Scientist: The target is the bacterial ribonuclease VapC: MILVDTSAWIEFLRDTGSPSCERVTELLGLEIATCDPVRMEVFAGARDEAHLRSLRGLLARATTLETSPTDYEDAAALYRGCRRGGETVRKLIDCLIAAHAIRAHIPLLQADANFDVLARHTPLMLDRV

The starting binder is a nanobody: EVQLQESGGGLVQAGGSLRLSCAASGRTSSTYAMGWFRQAPGKEREFVAEITLRRGLTYYADSVKGRFTISRDNAKNTVYLQMNSLKPEDTAVYYCAADEDYYGESAYWGQGTQVTVSS

Backbone model:
């Protein structure tokens, strides 16, 4: 099972043809995970209700990892851990997404350099593309 | 910078057809899709249709699905909107848009072309 980050969903939805775009296409036939922070970011890009319904249908294929209050505390710890290692993840929501993947012991598929930073300083595993 | 020029608008009777064109110039590698929005007097601009430039994946608003068809000619950097079974409610200024980000924060717009559907 792989947690698909918003950045990878966006590559797929934009039809970019990037490695992440193609990897999402492969994973649609397999077990994938999502979480509410990712769902929130994807749904925020809906242009109208019809588009929102389509995005809901797409993400309904994934198993939703429920967010726990501990994920927020863990996200803050991940952020601080990166800073102690000399790097800053500017978007705390990326730390929150990473906390879901770490707690579930699954890799994260992404297209955002922030997660490379997280993987260097935390137990976060990345899906290779 | 992307520049967009719409054409093909006009006056048509209900049940009729029109075909809009949007020619793009000043290509950028970040443009992934082009599409159409419309704005009727006193209303907010609304999404009509979009097509991705790589594979031609299409998306439509519910109000036009089944009646409108978006297509592209990448060799001419042009997208088309075929509008069939036109209704008075389709009366609006139609704007071409070129999208450069998923959230729509960086988009280029044409000047618009009027479509008027008489009852």

Where do they meet?

Colleague: All structures and outcomes here are computed, not measured. Numbering runs sequentially along each chain, without an antibody scheme. The binder's CDR3 lies against helical target residues, including I10, R14, E41 and V42, while CDR2 meets the target loop around D15. Framework residues F47 and D62 reach target R47 and R53, respectively.

Scientist: Binder Y59, in CDR2, grazes target L13 and R47. Is Y59S a downgrade from the start?

Colleague: No, a predicted upgrade, and it becomes the baseline. S59 only brushes target R47, but binder F37 now packs against that arginine. Removing the ring may give it room to settle.

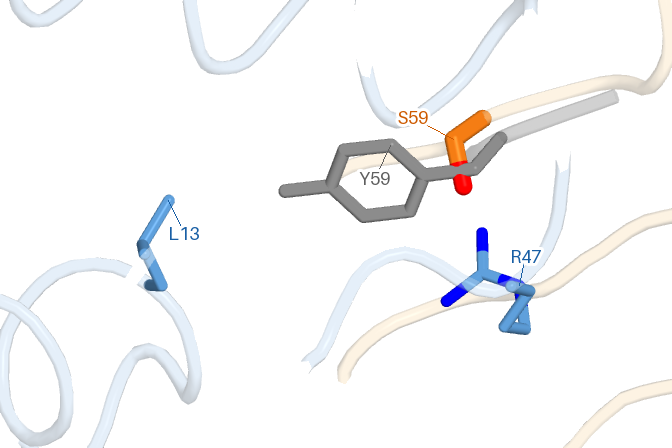
Y59S beside target L13 and R47, with the old side chain gray, the new one orange and target residues blue. Each close-up shows one of several predicted models, with close polar atoms joined by dashes; a bond that most other predictions lack is treated as absent in the text.

Scientist: In CDR2, R54 lies along target D15, T16 and G17, hydrogen-bonds to D15's backbone and forms salt bridges with D15 and E22. Which way would R54M move binding?

Colleague: Sharply downward, in the prediction. Methionine keeps only the packing on target D15, suggesting that this acidic patch needs polar partners.

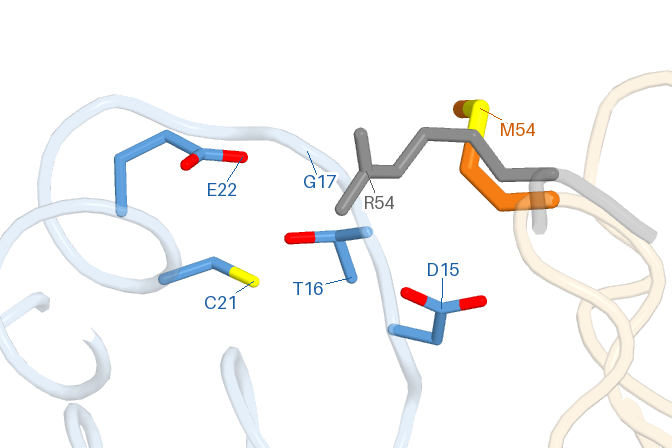
R54M with target D15, T16, G17 and E22.

Scientist: Y32, in CDR1, rests against target R14 and T16. Is Y32W a help, a hindrance or neither?

Colleague: Neither, as modelled, so tyrosine stays. W32 packs against target R14 but not T16, and binder Y102 gains contact with R14. Either ring seems adequate.

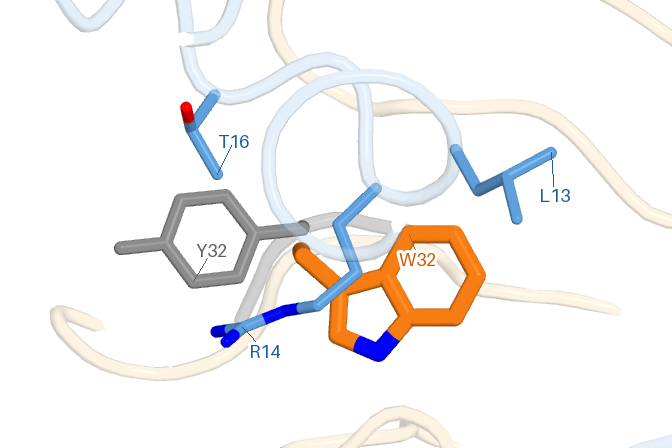
Y32W with target L13, R14 and T16.

Scientist: D101, in CDR3, hardly reaches target R14. Should D101W count as a downgrade?

Colleague: Yes, a large one is predicted. Tryptophan only skims target R14 and G45. Binder D99 gains a salt bridge to R14, but binder Y102 loses target L13, and binder Y103 loses its hydrogen bond to target E41. The bulk probably displaces the loop.

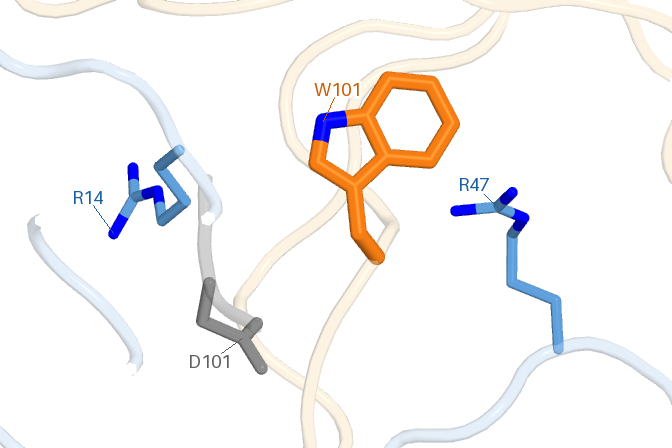
D101W with target R14 and R47, the old binder overlaid on the new pose.

Scientist: Back to binder R54, which pairs with target D15 and E22. Where would R54E take binding?

Colleague: Far downward, by the prediction. No reliable pose emerges, plausibly because glutamate brings negative charge to an already acidic patch.

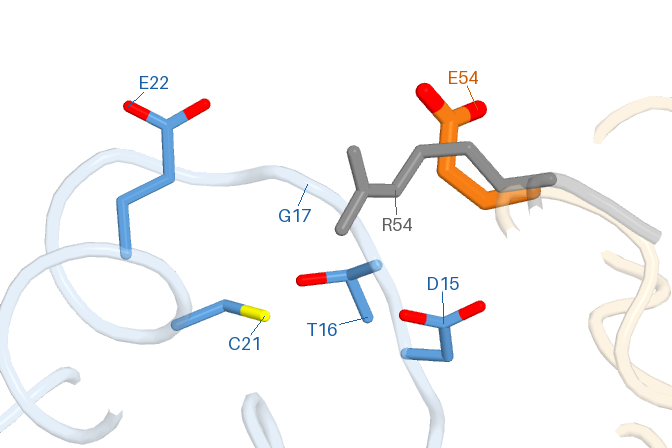
R54E with target D15, T16, G17 and E22.

Scientist: E100, in CDR3, hydrogen-bonds through its backbone to target R14. What is your verdict on E100G?

Colleague: A major predicted hindrance. That bond disappears, binder Y32 loses target R14, and binder Y103 loses its bond to target E41 and its packing on G45. Binder S59 gains a hydrogen bond to target R47, but glycine may leave CDR3 too flexible.

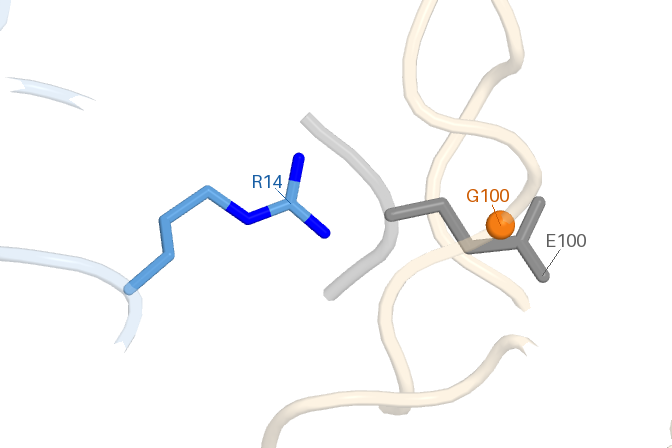
E100G with target R14.

Scientist: Is E100D, at that same backbone contact, a step down?

Colleague: No, essentially a lateral move in the model, so E100 stays. Aspartate keeps the bond to target R14, perhaps by preserving the loop's shape. Target R47 gains a hydrogen bond from binder S59 and loses binder F37, while binder K65 approaches the like-charged target R53.

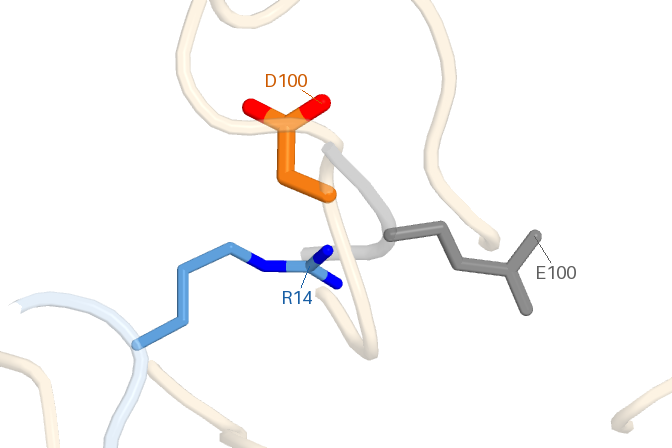
E100D with target R14.

Scientist: E50, in CDR2, forms a salt bridge with target R47. If the baseline acquires E50W, which way does binding go?

Colleague: Upward, the prediction says, and this variant becomes the baseline. Tryptophan packs against target R47, and a broad ring probably suits arginine's flat, charged end. Binder S59 hydrogen-bonds to R47 too, and binder D99 pairs with target R14. These gains apparently outweigh lost packing by binder F37 and L57, and binder K65 nearing target R53.

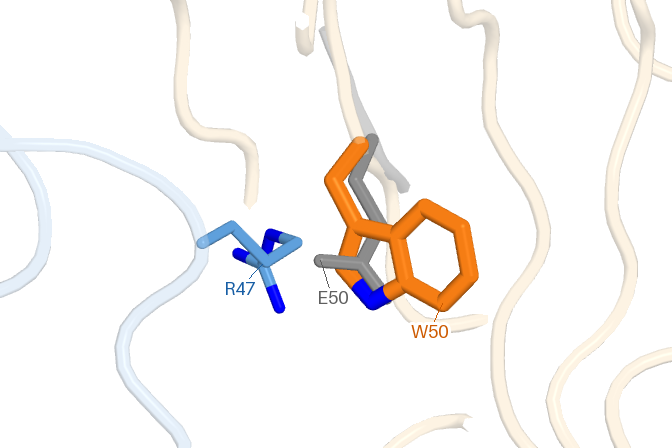
E50W with target R47.

Scientist: R55, in CDR2, holds target D15 through packing, a salt bridge and a hydrogen bond from its own backbone. Does R55S help or hinder?

Colleague: It is predicted to hinder badly. The complex has no dependable pose, and serine may be too short or lack the charge to support this contact.

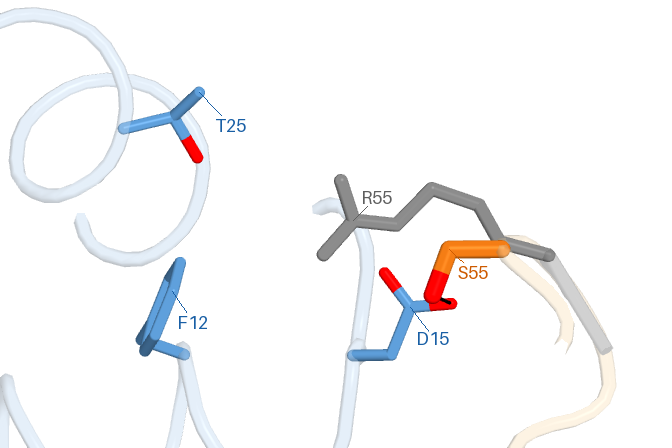
R55S with target F12, D15 and T25.

Scientist: Y102, in CDR3, nestles among target I10, L13, R14, V42 and G45, hydrogen-bonding to V42's backbone. Is Y102F a downgrade?

Colleague: Yes, a severe one as computed, leaving the binder's placement uncertain. The mutation removes only the hydroxyl, so its hydrogen bond likely anchors the ring.

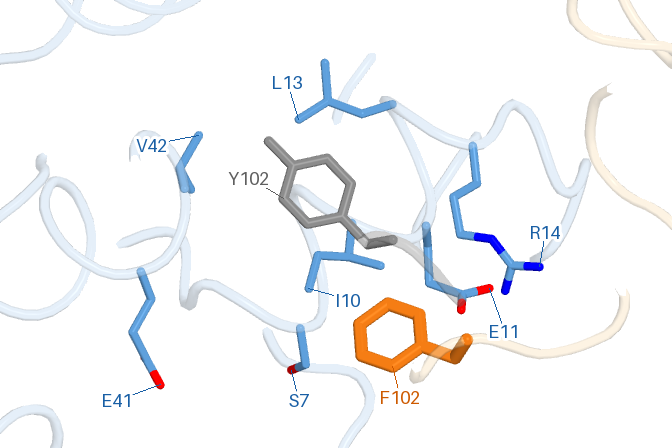
Y102F overlaid on the earlier pose, with target I10, L13, R14 and V42.

Scientist: D99, in CDR3, now has that salt bridge to target R14. Which direction would binding take with D99Q?

Colleague: Steeply downward, in the model. With no trustworthy pose, the contacts cannot say why. Glutamine might disturb the base of the loop.

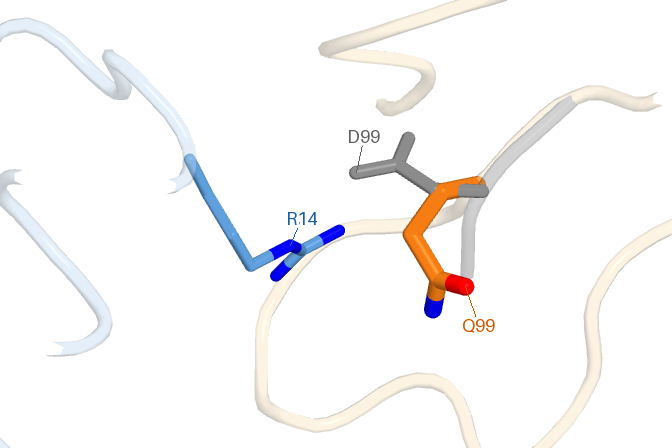
D99Q overlaid on the earlier pose, with target R14.

Scientist: And your verdict on D99P, replacing the same partner of target R14?

Colleague: A predicted help, and it joins the baseline. Proline only grazes target R14, so the salt bridge is dispensable. No new contact explains the gain, but proline may hold CDR3 in a useful shape that glutamine cannot.

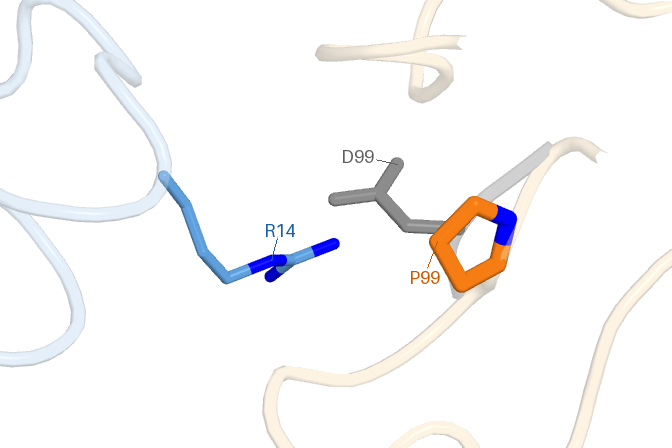
D99P with target R14.

Scientist: Binder Y32 still leans on target R14 and T16. Would Y32D be a step down?

Colleague: Yes, a big one is expected. Aspartate forms a salt bridge with target R14, but the ring's packing goes, as does binder Y102's contact with R14. Aromatic coverage seems worth more here than charge pairing.

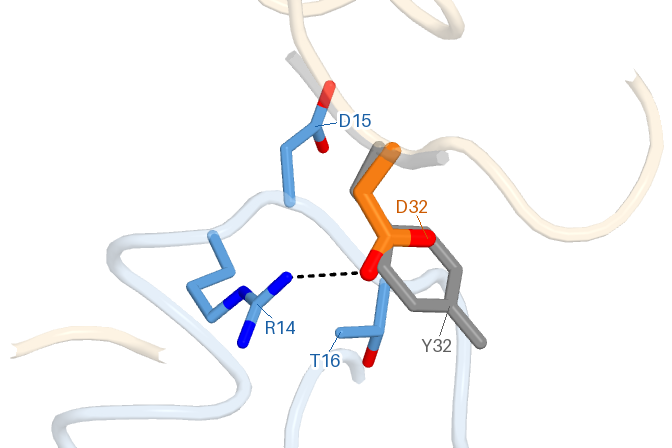
Y32D with target R14, D15 and T16.

Scientist: Y103, in CDR3, sits against target I10, E41, A44 and G45 and hydrogen-bonds to E41's backbone. Where would Y103V send binding?

Colleague: Far lower, according to the prediction, with no convincing pose. Valine probably cannot span that surface, and its side chain cannot make the hydrogen bond.

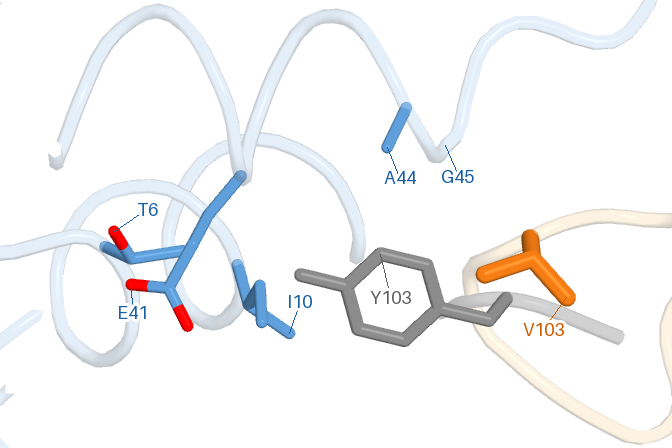
Y103V with target I10, E41, A44 and G45.

Scientist: Against that same helical patch, is Y103Q a help, a hindrance or neither?

Colleague: A large computed hindrance, again without a settled pose. Glutamine can form hydrogen bonds, so polarity alone seems insufficient without tyrosine's ring and reach.

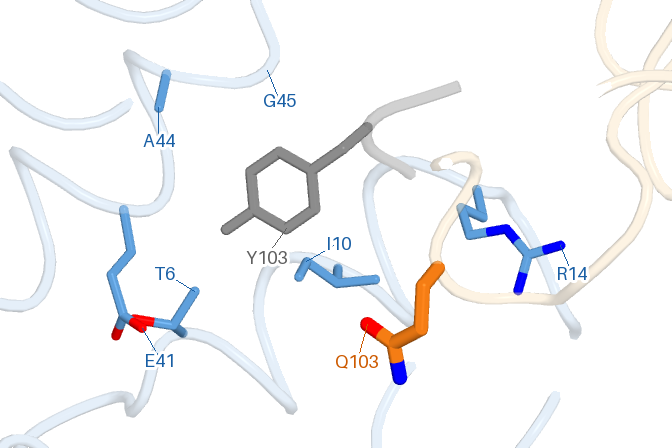
Y103Q overlaid on the earlier pose, with target I10, E41, A44 and G45.

Scientist: Binder R55 still grips target D15. Is R55K a downgrade?

Colleague: No, predicted binding is about level, and arginine stays. Lysine keeps the backbone hydrogen bond and packing on target D15 without the salt bridge. A long, positive side chain appears to be enough.

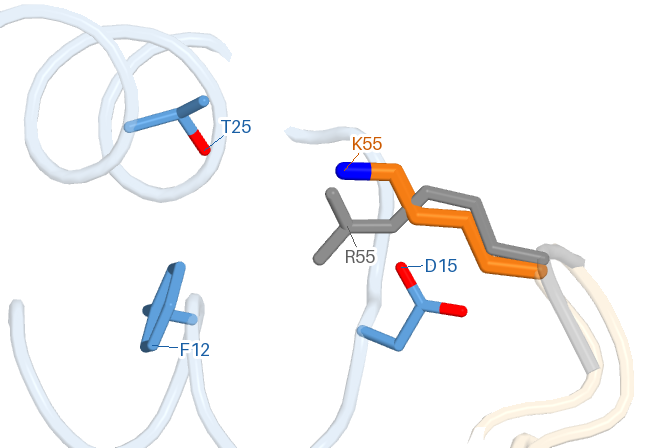
R55K with target F12, D15 and T25.

Scientist: Which design comes out best overall?

Colleague: Y59S+E50W+D99P, which has a confidently modelled interface and is predicted to bind far better than the start. Its sequence is: EVQLQESGGGLVQAGGSLRLSCAASGRTSSTYAMGWFRQAPGKEREFVAWITLRRGLTSYADSVKGRFTISRDNAKNTVYLQMNSLKPEDTAVYYCAAPEDYYGESAYWGQGTQVTVSS

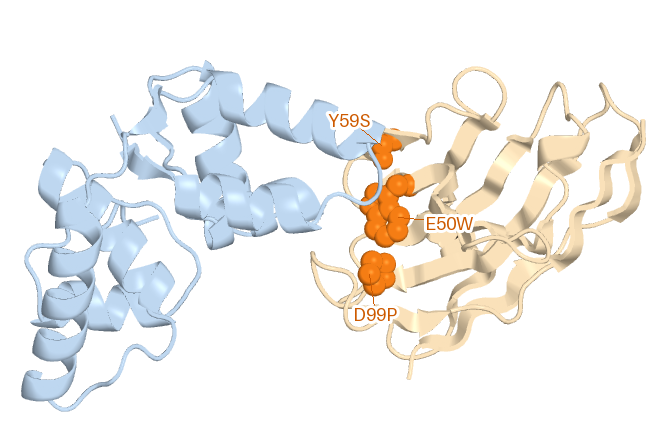
The final complex, with the target pale blue, the binder pale orange and the side chains of Y59S+E50W+D99P as orange spheres.

Scientist: So what does this target want from a binder?

Colleague: The predictions favor tyrosines at binder positions 102 and 103, packing against the target's helices and hydrogen-bonding to the backbone of V42 and E41. Around target D15 and E22, they favor binder R54 and a long, positive residue at 55. Binder T52 also bonds to D15, though no variant tests it.

For target R47, the preferred binder arrangement is tryptophan at 50 with a small serine at 59. Near target R14, it is an aromatic ring at 32, proline at 99, and glutamate or aspartate at 100 to keep the backbone bond.

In the binder, the predictions argue against replacing either CDR3 anchor tyrosine, neutralizing or reversing the charge at 54, serine at 55, glutamine at 99, glycine at 100 and tryptophan at 101. They also discourage trading the ring at 32 for an acid: on this target, an added salt bridge to an arginine can cost more than it brings.